Q: The target is a PilT domain protein from Bacillota: MKILIDTNIILDVLLNRRPFVEKSARLFELAEKEKLEAFITSNSVTDIVYILRKAYRMEEIRNYLLIMFGFIKILNVAANDVVSALKMDVKDFEDAIIMQCAKQNGMDIIVSRNKKDFAGSPVKCLTVDEWYNEYCSNY

The starting binder is a nanobody: QVQLVESGGGLVQAGDSLRLSCAASGRTFSIFWMGWFRQAPGKERERVASISGSGGLTDYADSVKGRFTISRDNAKRTLYLQMNTLKPEDTAVYYCAALDLSGWRYWGQGTQVTVSS

This is the structural model for those sequences.
């Protein structure tokens, strides 16, 4: 199963964000055990670093992200993805990029904090709670 | 792996102060947060306080805000909980815990804190 995640799924764990941290951490555990394939878009990494600087020194951020990216795969955002996302009638541009990349890379689901922004998504979107309840009982 | 050992618990009077320590050893570089949790008899384990790896962010349960202070010394790999103005309802086993990629996976054995009136 190929899962594209938003920035919040990584931040839940690295920033200990309750009540989400445990379920988001389960996704990473399954990815590390190769029970699923987890992906994030390359532009999301910049946003993650920006937010993490409030909690961590840059040396720590490098270490933590390099550990995570050993089993979380980073998808390129190509020029055509940007143009396609700009043509979408989606209020949040980052979400449009996620939808476009999920389609172009054959993702099975998108896992996000707020699935209302993905209402027209060509790829099924679940919250982390919905993903956990539907799929984690099988692992 | 990561190993956590608590110390500093004991029997004290209401209004007293107590300082808990937690020594961390092993592969601690992958630990994102550390925290103190507690469990009173017949109750579920609850969060007391947590602190980020750099110490820049802290989080406290409402019941302990203003009375408890979490801190860490990364050079000594030690986590602290300063507990001031202790109350009988603070009586519990206190656990040191660490958050890694897979969640709150590492737990100490616990140290008993008993507050008598």
């Amino acid at each position: 199963m190929k899962i594209l995640i938003d920035t919040n799924i990584i931040l839940d764990v690295l920033l200990n964000r309750r009540p989400f941290v445990e379920k988001s951490a389960r996704l990473f555990e399954l990815a590390e055990k190769e029970k699923l394939e987890a992906f994030i878009t390359s532009n999301s990494v910049t946003d993650i670093v920006y937010i993490l600087r409030k909690a961590y020194r840059m040396e720590e951020i490098r270490n933590y992200l390099l550990i995570m990216f050993g089993f979380i795969k980073i998808l390129n955002v190509a020029a055509n993805d940007v143009v396609s996302a700009l043509k979408m009638d989606v209020k949040d541009f980052e979400d449009a990029i996620i939808m476009q990349c999920a389609k172009q890379n054959g993702m099975d689901i998108i896992v996000s904090r707020n699935k209302k922004d993905f209402a027209g998504s060509p790829v099924k979107c679940l919250t982390v709670d919905e993903w956990y309840n539907e799929y984690c009982s099988n692992y | 792996q990561v190993q956590l050992v608590e110390s500093g618990g004991g029997l004290v009077q209401a209004g007293d102060s107590l300082r808990l320590s937690c020594a961390a050893s092993g592969r601690t570089f992958s630990i994102f947060w550390m925290g103190w949790f507690r469990q009173a008899p017949g109750k579920e384990r609850e969060r007391v306080a947590s602190i980020s790896g750099s110490g820049g962010l802290t989080d406290y349960a409402d019941s302990v805000k203003g009375r408890f202070t979490i801190s860490r010394d990364n050079a000594k790999r030690t986590l602290y909980l300063q507990m001031n103005t202790l109350k009988p309802e603070d009586t519990a086993v206190y656990y040191c815990a660490a958050l890694d990629l897979s969640g709150w996976r590492y737990w100490g054995q616990g140290t008993q804190v008993t507050v008598s009136s």

How does it sit on the target?

A: All structures and binding changes here are computed predictions, not measurements. Numbering runs sequentially along each chain, without an antibody scheme.

In CDR1, binder Phe32 rests against target Val13, Leu14 and Tyr64, while binder Trp33 hydrogen-bonds to target Tyr56 and the Leu14 backbone. CDR2 meets target Asn16, Arg18 and Ala55. In CDR3, binder Leu99 and Trp104 lie against target Asn16, and binder Leu101 covers a hydrophobic patch of target Phe28, Met68 and Phe71.

Q: Consider the binder mutations p.Phe29Met/p.Phe32Met/p.Leu101Ile. Do they raise, lower or preserve binding?

A: They lower predicted binding sharply, leaving no reliable pose. They remove the rings against target Ile67 and Tyr64 and reshape the side chain on the hydrophobic patch. Packing may suffer, but no single mutation can be blamed.

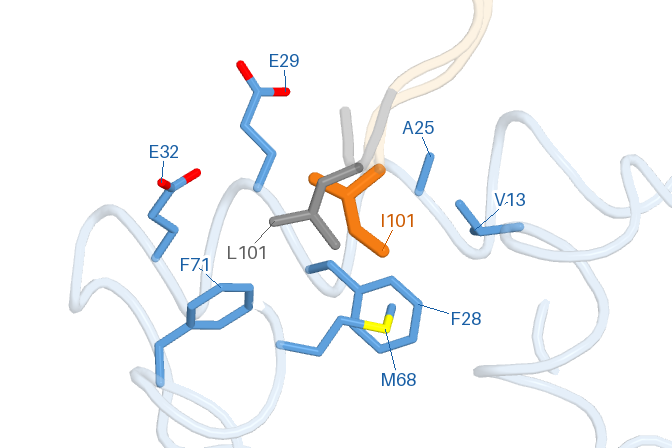
Binder p.Leu101Ile is laid onto the earlier pose, old side chain gray and new orange, with target residues including Phe28, Met68 and Phe71 in blue. Each close-up shows one of several predicted models, with close polar atoms joined by dashes; the text follows the consensus of the predictions, so the two can differ.

Q: Should I expect p.Ser50Leu/p.Gly103Leu to leave binding intact, or change it?

A: Expect a large change for the worse. Binder Ser50 loses the hydroxyl that bonds to target Asn16, and binder Gly103, which grazes target Glu22 and Ala25, gains bulk. Crowding is plausible, though there is no dependable pose to confirm it.

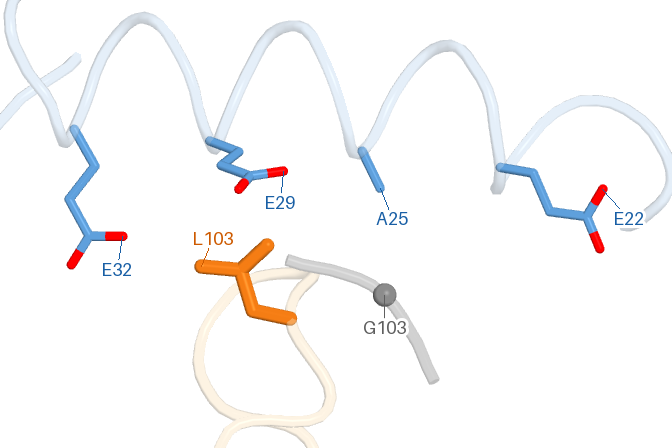
Binder p.Gly103Leu is shown with target Glu22, Ala25, Glu29 and Glu32.

Q: Summarise the binding consequence of p.Phe32Tyr.

A: Greatly reduced predicted binding, with the mutant's placement uncertain. Only a hydroxyl is added, suggesting that the largely nonpolar site formed by target Val13, Leu14 and Tyr64 cannot accommodate the extra length or polarity.

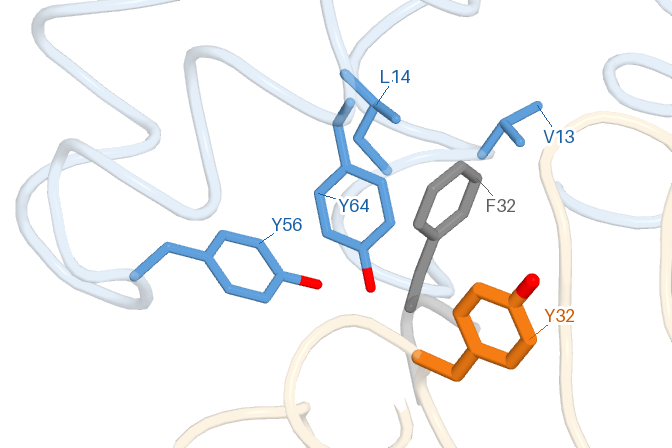
Binder p.Phe32Tyr is shown with target Val13, Leu14, Tyr56 and Tyr64.

Q: Would p.Phe32Leu/p.Leu101Arg help or hurt the interaction?

A: Hurt badly, in the prediction, and no trustworthy pose emerges. Burying arginine's charge against target Phe28, Met68 and Phe71 would be costly, but the leucine replacing binder Phe32 may contribute too.

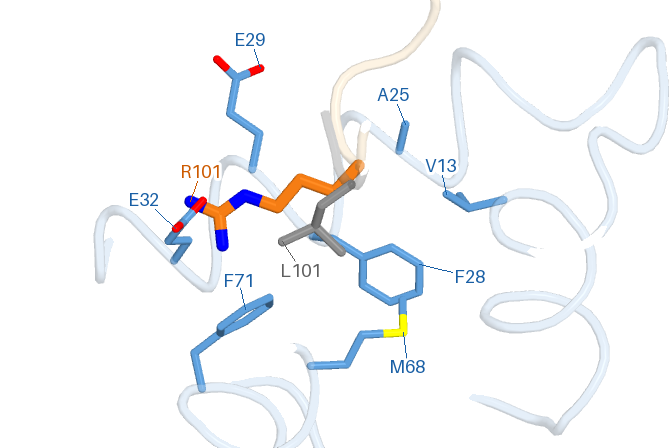
Binder p.Leu101Arg is laid onto the earlier pose beside target Phe28, Met68 and Phe71.

Q: Consider p.Phe32Ile/p.Gly53Ser. Does binding rise, fall or hold?

A: It is predicted to rise, and this mutant replaces the start as the working design. Binder Ile32 keeps the packing against target Leu14 and Tyr64, losing the Val13 contact and a backbone hydrogen bond to Tyr56. Binder Ser53 hydrogen-bonds to target Tyr64, which glycine only brushes. Elsewhere, binder Leu101 trades target Phe28 for Ile67, and binder Ser102 bonds to target Glu32. The new bonds may explain the gain, but the mutations' effects cannot be separated.

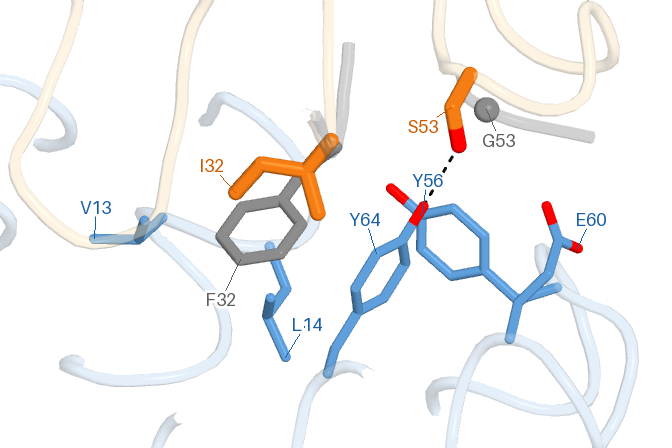
Binder p.Phe32Ile/p.Gly53Ser is shown with target Val13, Leu14, Tyr56, Glu60 and Tyr64.

Q: Should I expect p.Ser52Asn to change binding or leave it intact?

A: Expect a change for the better, which is carried forward. Serine hardly reaches target Tyr56, whereas the longer asparagine lies against it and hydrogen-bonds to the target's Ala55 backbone. Binder Ile32 also gains contact with target Tyr56, and binder Ser53 bonds to target Glu60, suggesting that the amide helps seat its neighbours.

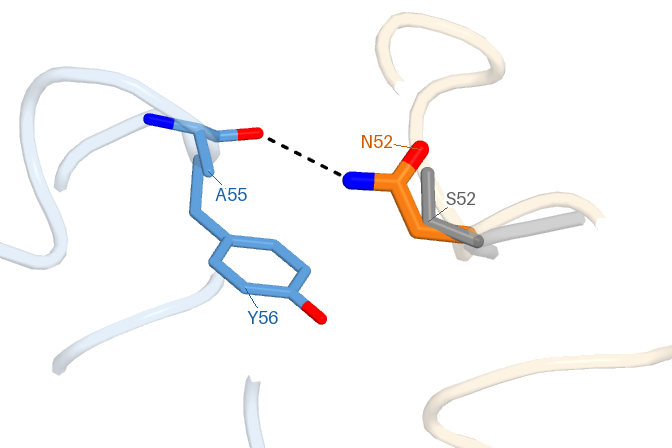
Binder p.Ser52Asn is shown with target Ala55 and Tyr56.

Q: Summarise what p.Ser53Lys does to binding.

A: Much reduced binding is predicted. Serine's hydrogen bonds to target Glu60 and Tyr64 give way to a glancing contact with Tyr64, and CDR1 loses backbone bonds to target Asn63 and Tyr64. Despite the nearby negative charge, lysine seems too long for this spot.

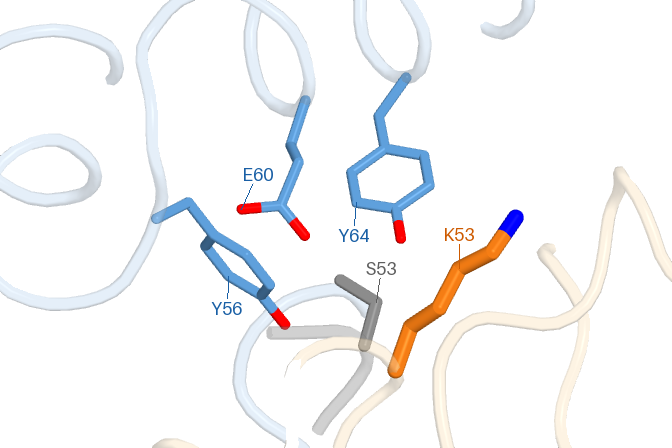
Binder p.Ser53Lys is shown with target Tyr56, Glu60 and Tyr64.

Q: Would p.Leu99Tyr help or hurt?

A: It is predicted to hurt greatly. Tyrosine keeps leucine's contacts with target Asn16 and Val21, and both packs against target Val13 and bonds to its backbone. However, binder Ser50 and Trp104 lose their hydrogen bonds to target Asn16, and Trp104 its packing there. The larger ring may disrupt more than it adds, even with a new salt bridge from binder Arg105 to target Glu32.

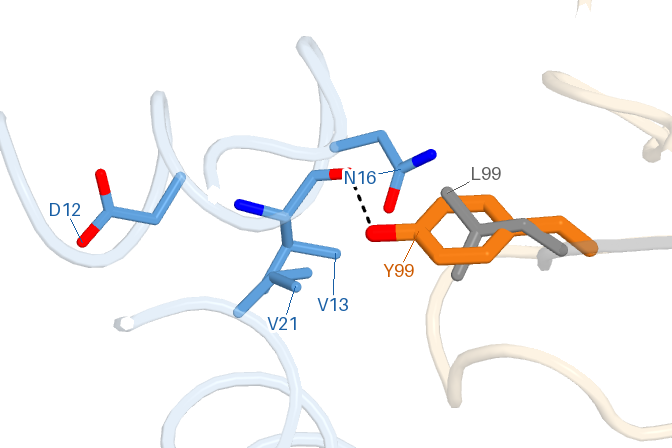
Binder p.Leu99Tyr is shown with target Asp12, Val13, Asn16 and Val21.

Q: Consider p.Trp104Phe. Does it raise, lower or preserve binding?

A: It lowers predicted binding. Tryptophan both covers and hydrogen-bonds to target Asn16, while phenylalanine, lacking the ring NH, sits against target Glu29 instead. CDR1 also loses backbone bonds to target Asn63 and Tyr64, which suggests a wider shift.

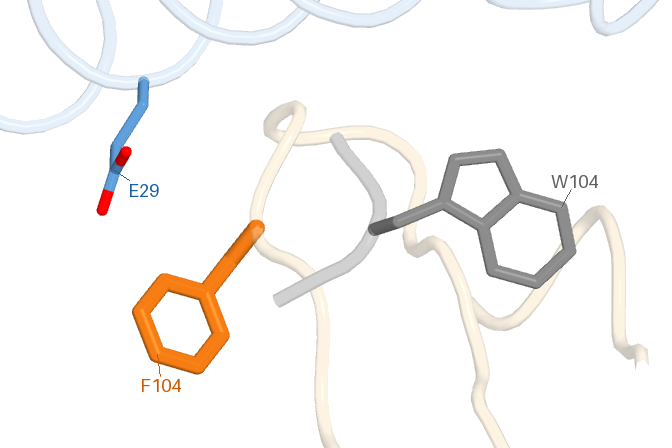
Binder p.Trp104Phe is shown with target Glu29, the old binder laid onto the new pose.

Q: Should I expect p.Gly56Leu to leave binding as it is?

A: Expect it to improve, making this the working design. Glycine has no lasting target contact, whereas leucine rests on target Ala55. That added nonpolar contact apparently outweighs losing the hydrogen bond between binder Ser50 and target Asn16.

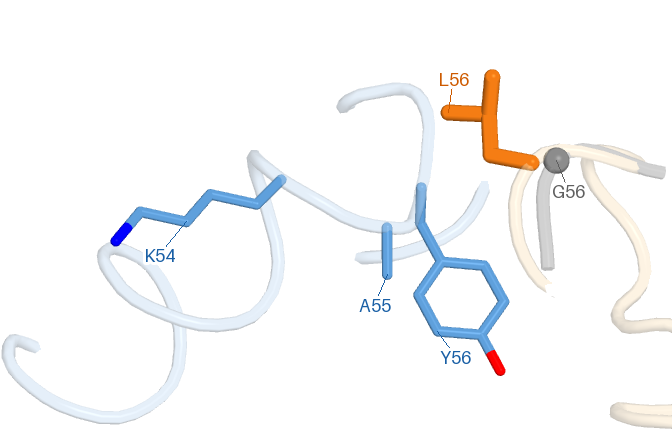
Binder p.Gly56Leu is shown with target Lys54, Ala55 and Tyr56.

Q: Summarise the binding consequence of p.Ser53Met/p.Leu99Ile/p.Gly103Leu.

A: Severely reduced binding in the prediction, without a credible pose. Methionine cannot replace serine's bonds to target Glu60 and Tyr64, isoleucine alters the shape against target Asn16 and Val21, and leucine adds bulk near target Ala25. Any of these could be responsible.

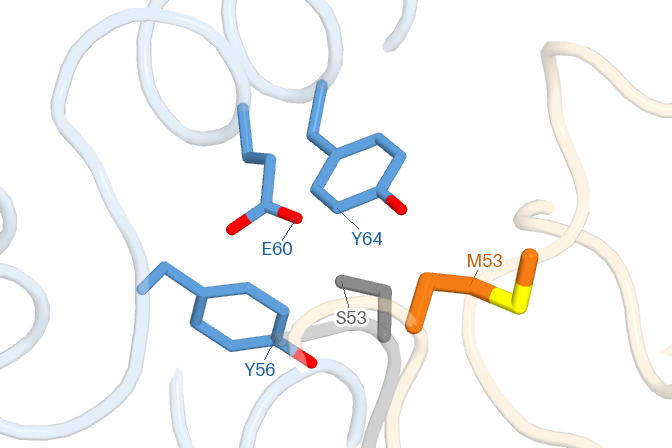
Binder p.Ser53Met is shown with target Tyr56, Glu60 and Tyr64.

Q: Would p.Phe29Gln/p.Leu101Phe/p.Ser102Gly help or hurt?

A: Help, according to the prediction, and all three join the working design. Binder Leu101 by now touches target Phe28, Ile67, Met68 and Phe71; phenylalanine keeps these and extends to Leu14 and Tyr64. Binder Gln29 retains the backbone bond to target Asn63 but leaves Ile67, and binder Gly102 largely gives up target Glu29. Binder Arg105 gains a salt bridge to target Glu32. Fuller coverage of the hydrophobic patch is a plausible cause, though no mutant isolates it.

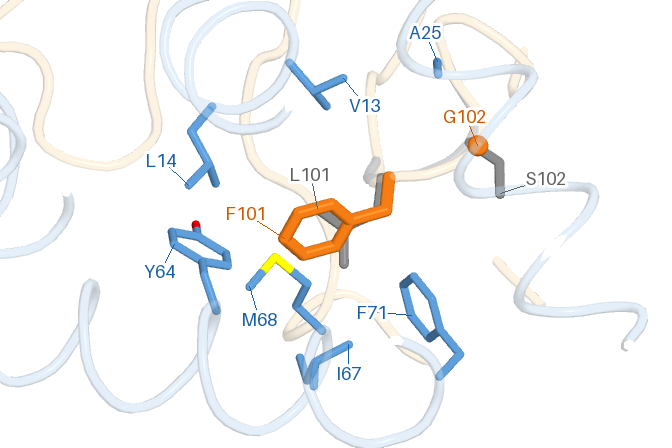
Binder p.Leu101Phe/p.Ser102Gly is shown with target residues including Leu14, Tyr64, Ile67, Met68 and Phe71.

Q: Consider p.Ser50Ala/p.Phe101Met/p.Gly103Asp. Does binding rise, fall or hold?

A: Predicted binding falls steeply. Of the ring's partners, methionine keeps only target Tyr64. Binder positions 50 and 103 go from faint contacts to none that persist, and the links from binder Trp104 to target Asn16 and binder Arg105 to target Glu32 disappear. Uncovering the patch probably matters, but aspartate near target Glu22 could also be unfavorable.

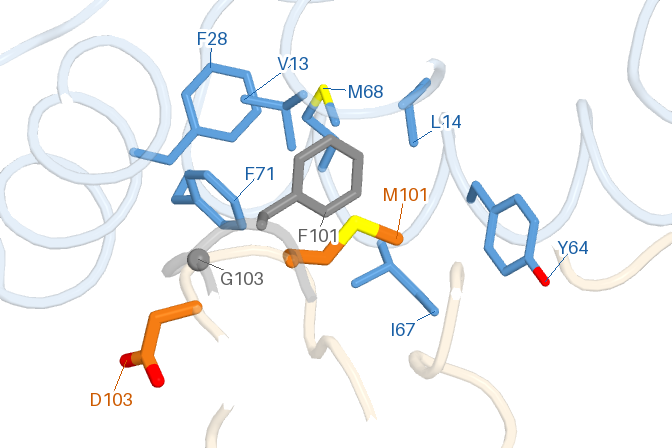
Binder p.Phe101Met/p.Gly103Asp is shown with target residues including Leu14, Phe28, Tyr64 and Phe71.

Q: Should I expect p.Ser50Ile/p.Ser54Asp to leave binding intact, or change it?

A: Expect a change for the worse. Binder Ile50 packs against target Asn16, but binder Leu99 loses its packing there and binder Trp104 its hydrogen bond. Binder Asp54 exchanges serine's bonds to target Ala55 and Glu60 for a salt bridge with target Arg57 and a bond to its backbone. It also brings negative charge near target Glu60, which loses its bond to binder Ser53. Repulsion, crowding or both may outweigh the gains.

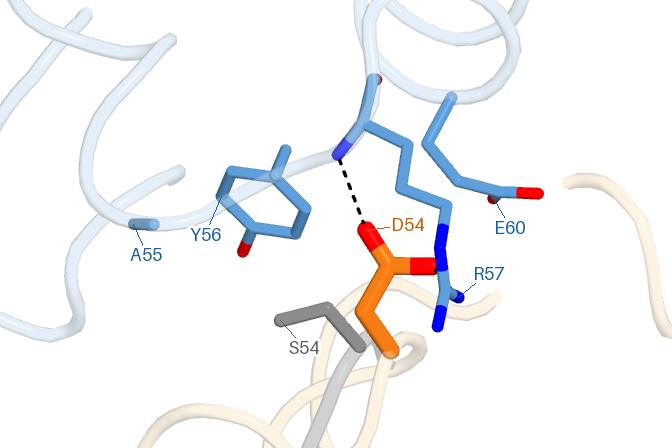
Binder p.Ser54Asp is shown with target Ala55, Tyr56, Arg57 and Glu60.

Q: Summarise the effect of p.Trp104Tyr on binding.

A: Strongly reduced predicted binding. Tyrosine abandons target Asn16, lying against target Glu29 and Lys33 and hydrogen-bonding to Glu32. As with phenylalanine, the smaller ring seems unable to stand in for tryptophan, though the contacts do not explain why this loss is larger.

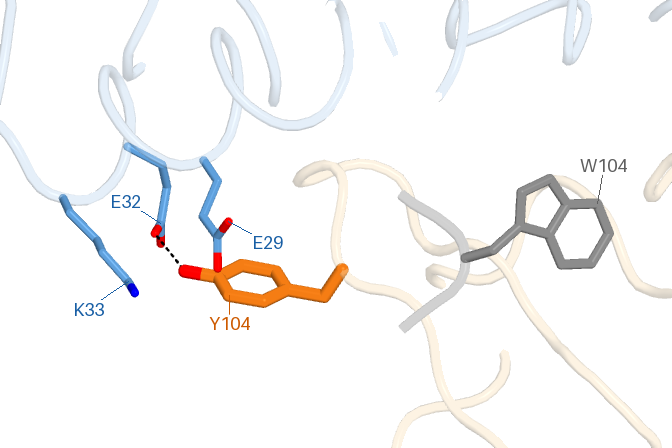
Binder p.Trp104Tyr is shown with target Glu29, Glu32 and Lys33, the old binder laid onto the new pose.

Q: Which design is best overall?

A: The one carrying p.Phe29Gln/p.Phe32Ile/p.Ser52Asn/p.Gly53Ser/p.Gly56Leu/p.Leu101Phe/p.Ser102Gly. Its interface is modelled confidently, and it is predicted to bind far better than the start.

Its sequence is: QVQLVESGGGLVQAGDSLRLSCAASGRTQSIIWMGWFRQAPGKERERVASINSSGLLTDYADSVKGRFTISRDNAKRTLYLQMNTLKPEDTAVYYCAALDFGGWRYWGQGTQVTVSS

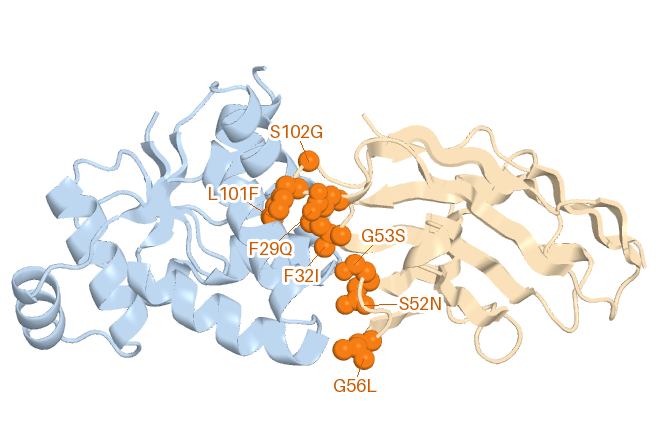
The whole final complex has the target in pale blue and the binder in pale orange, with side chains that differ from the start as orange spheres.

Q: What does this target want from a binder?

A: The predictions favor broad nonpolar coverage: binder Phe101 across target Leu14, Phe28, Tyr64, Ile67, Met68 and Phe71, and binder Ile32 against target Leu14, Tyr56 and Tyr64, though each arrives alongside other mutations. In CDR2 they favor short, neutral hydrogen-bonding residues, binder Asn52, Ser53 and Ser54, facing target Ala55, Glu60 and Tyr64, with binder Leu56 adding packing on that alanine. Around target Asn16 they favor keeping binder Leu99 and Trp104. Binder Trp33 also sits there but is never varied.

They disfavor tyrosine at binder positions 32 and 99, lysine at 53 and smaller rings at 104. Charge at 54 or 101 and replacements for Gly103 also fare poorly, though only seen in combinations. New contacts, even salt bridges, are not predicted to pay when they come with the loss of binder Trp104's hydrogen bond to target Asn16.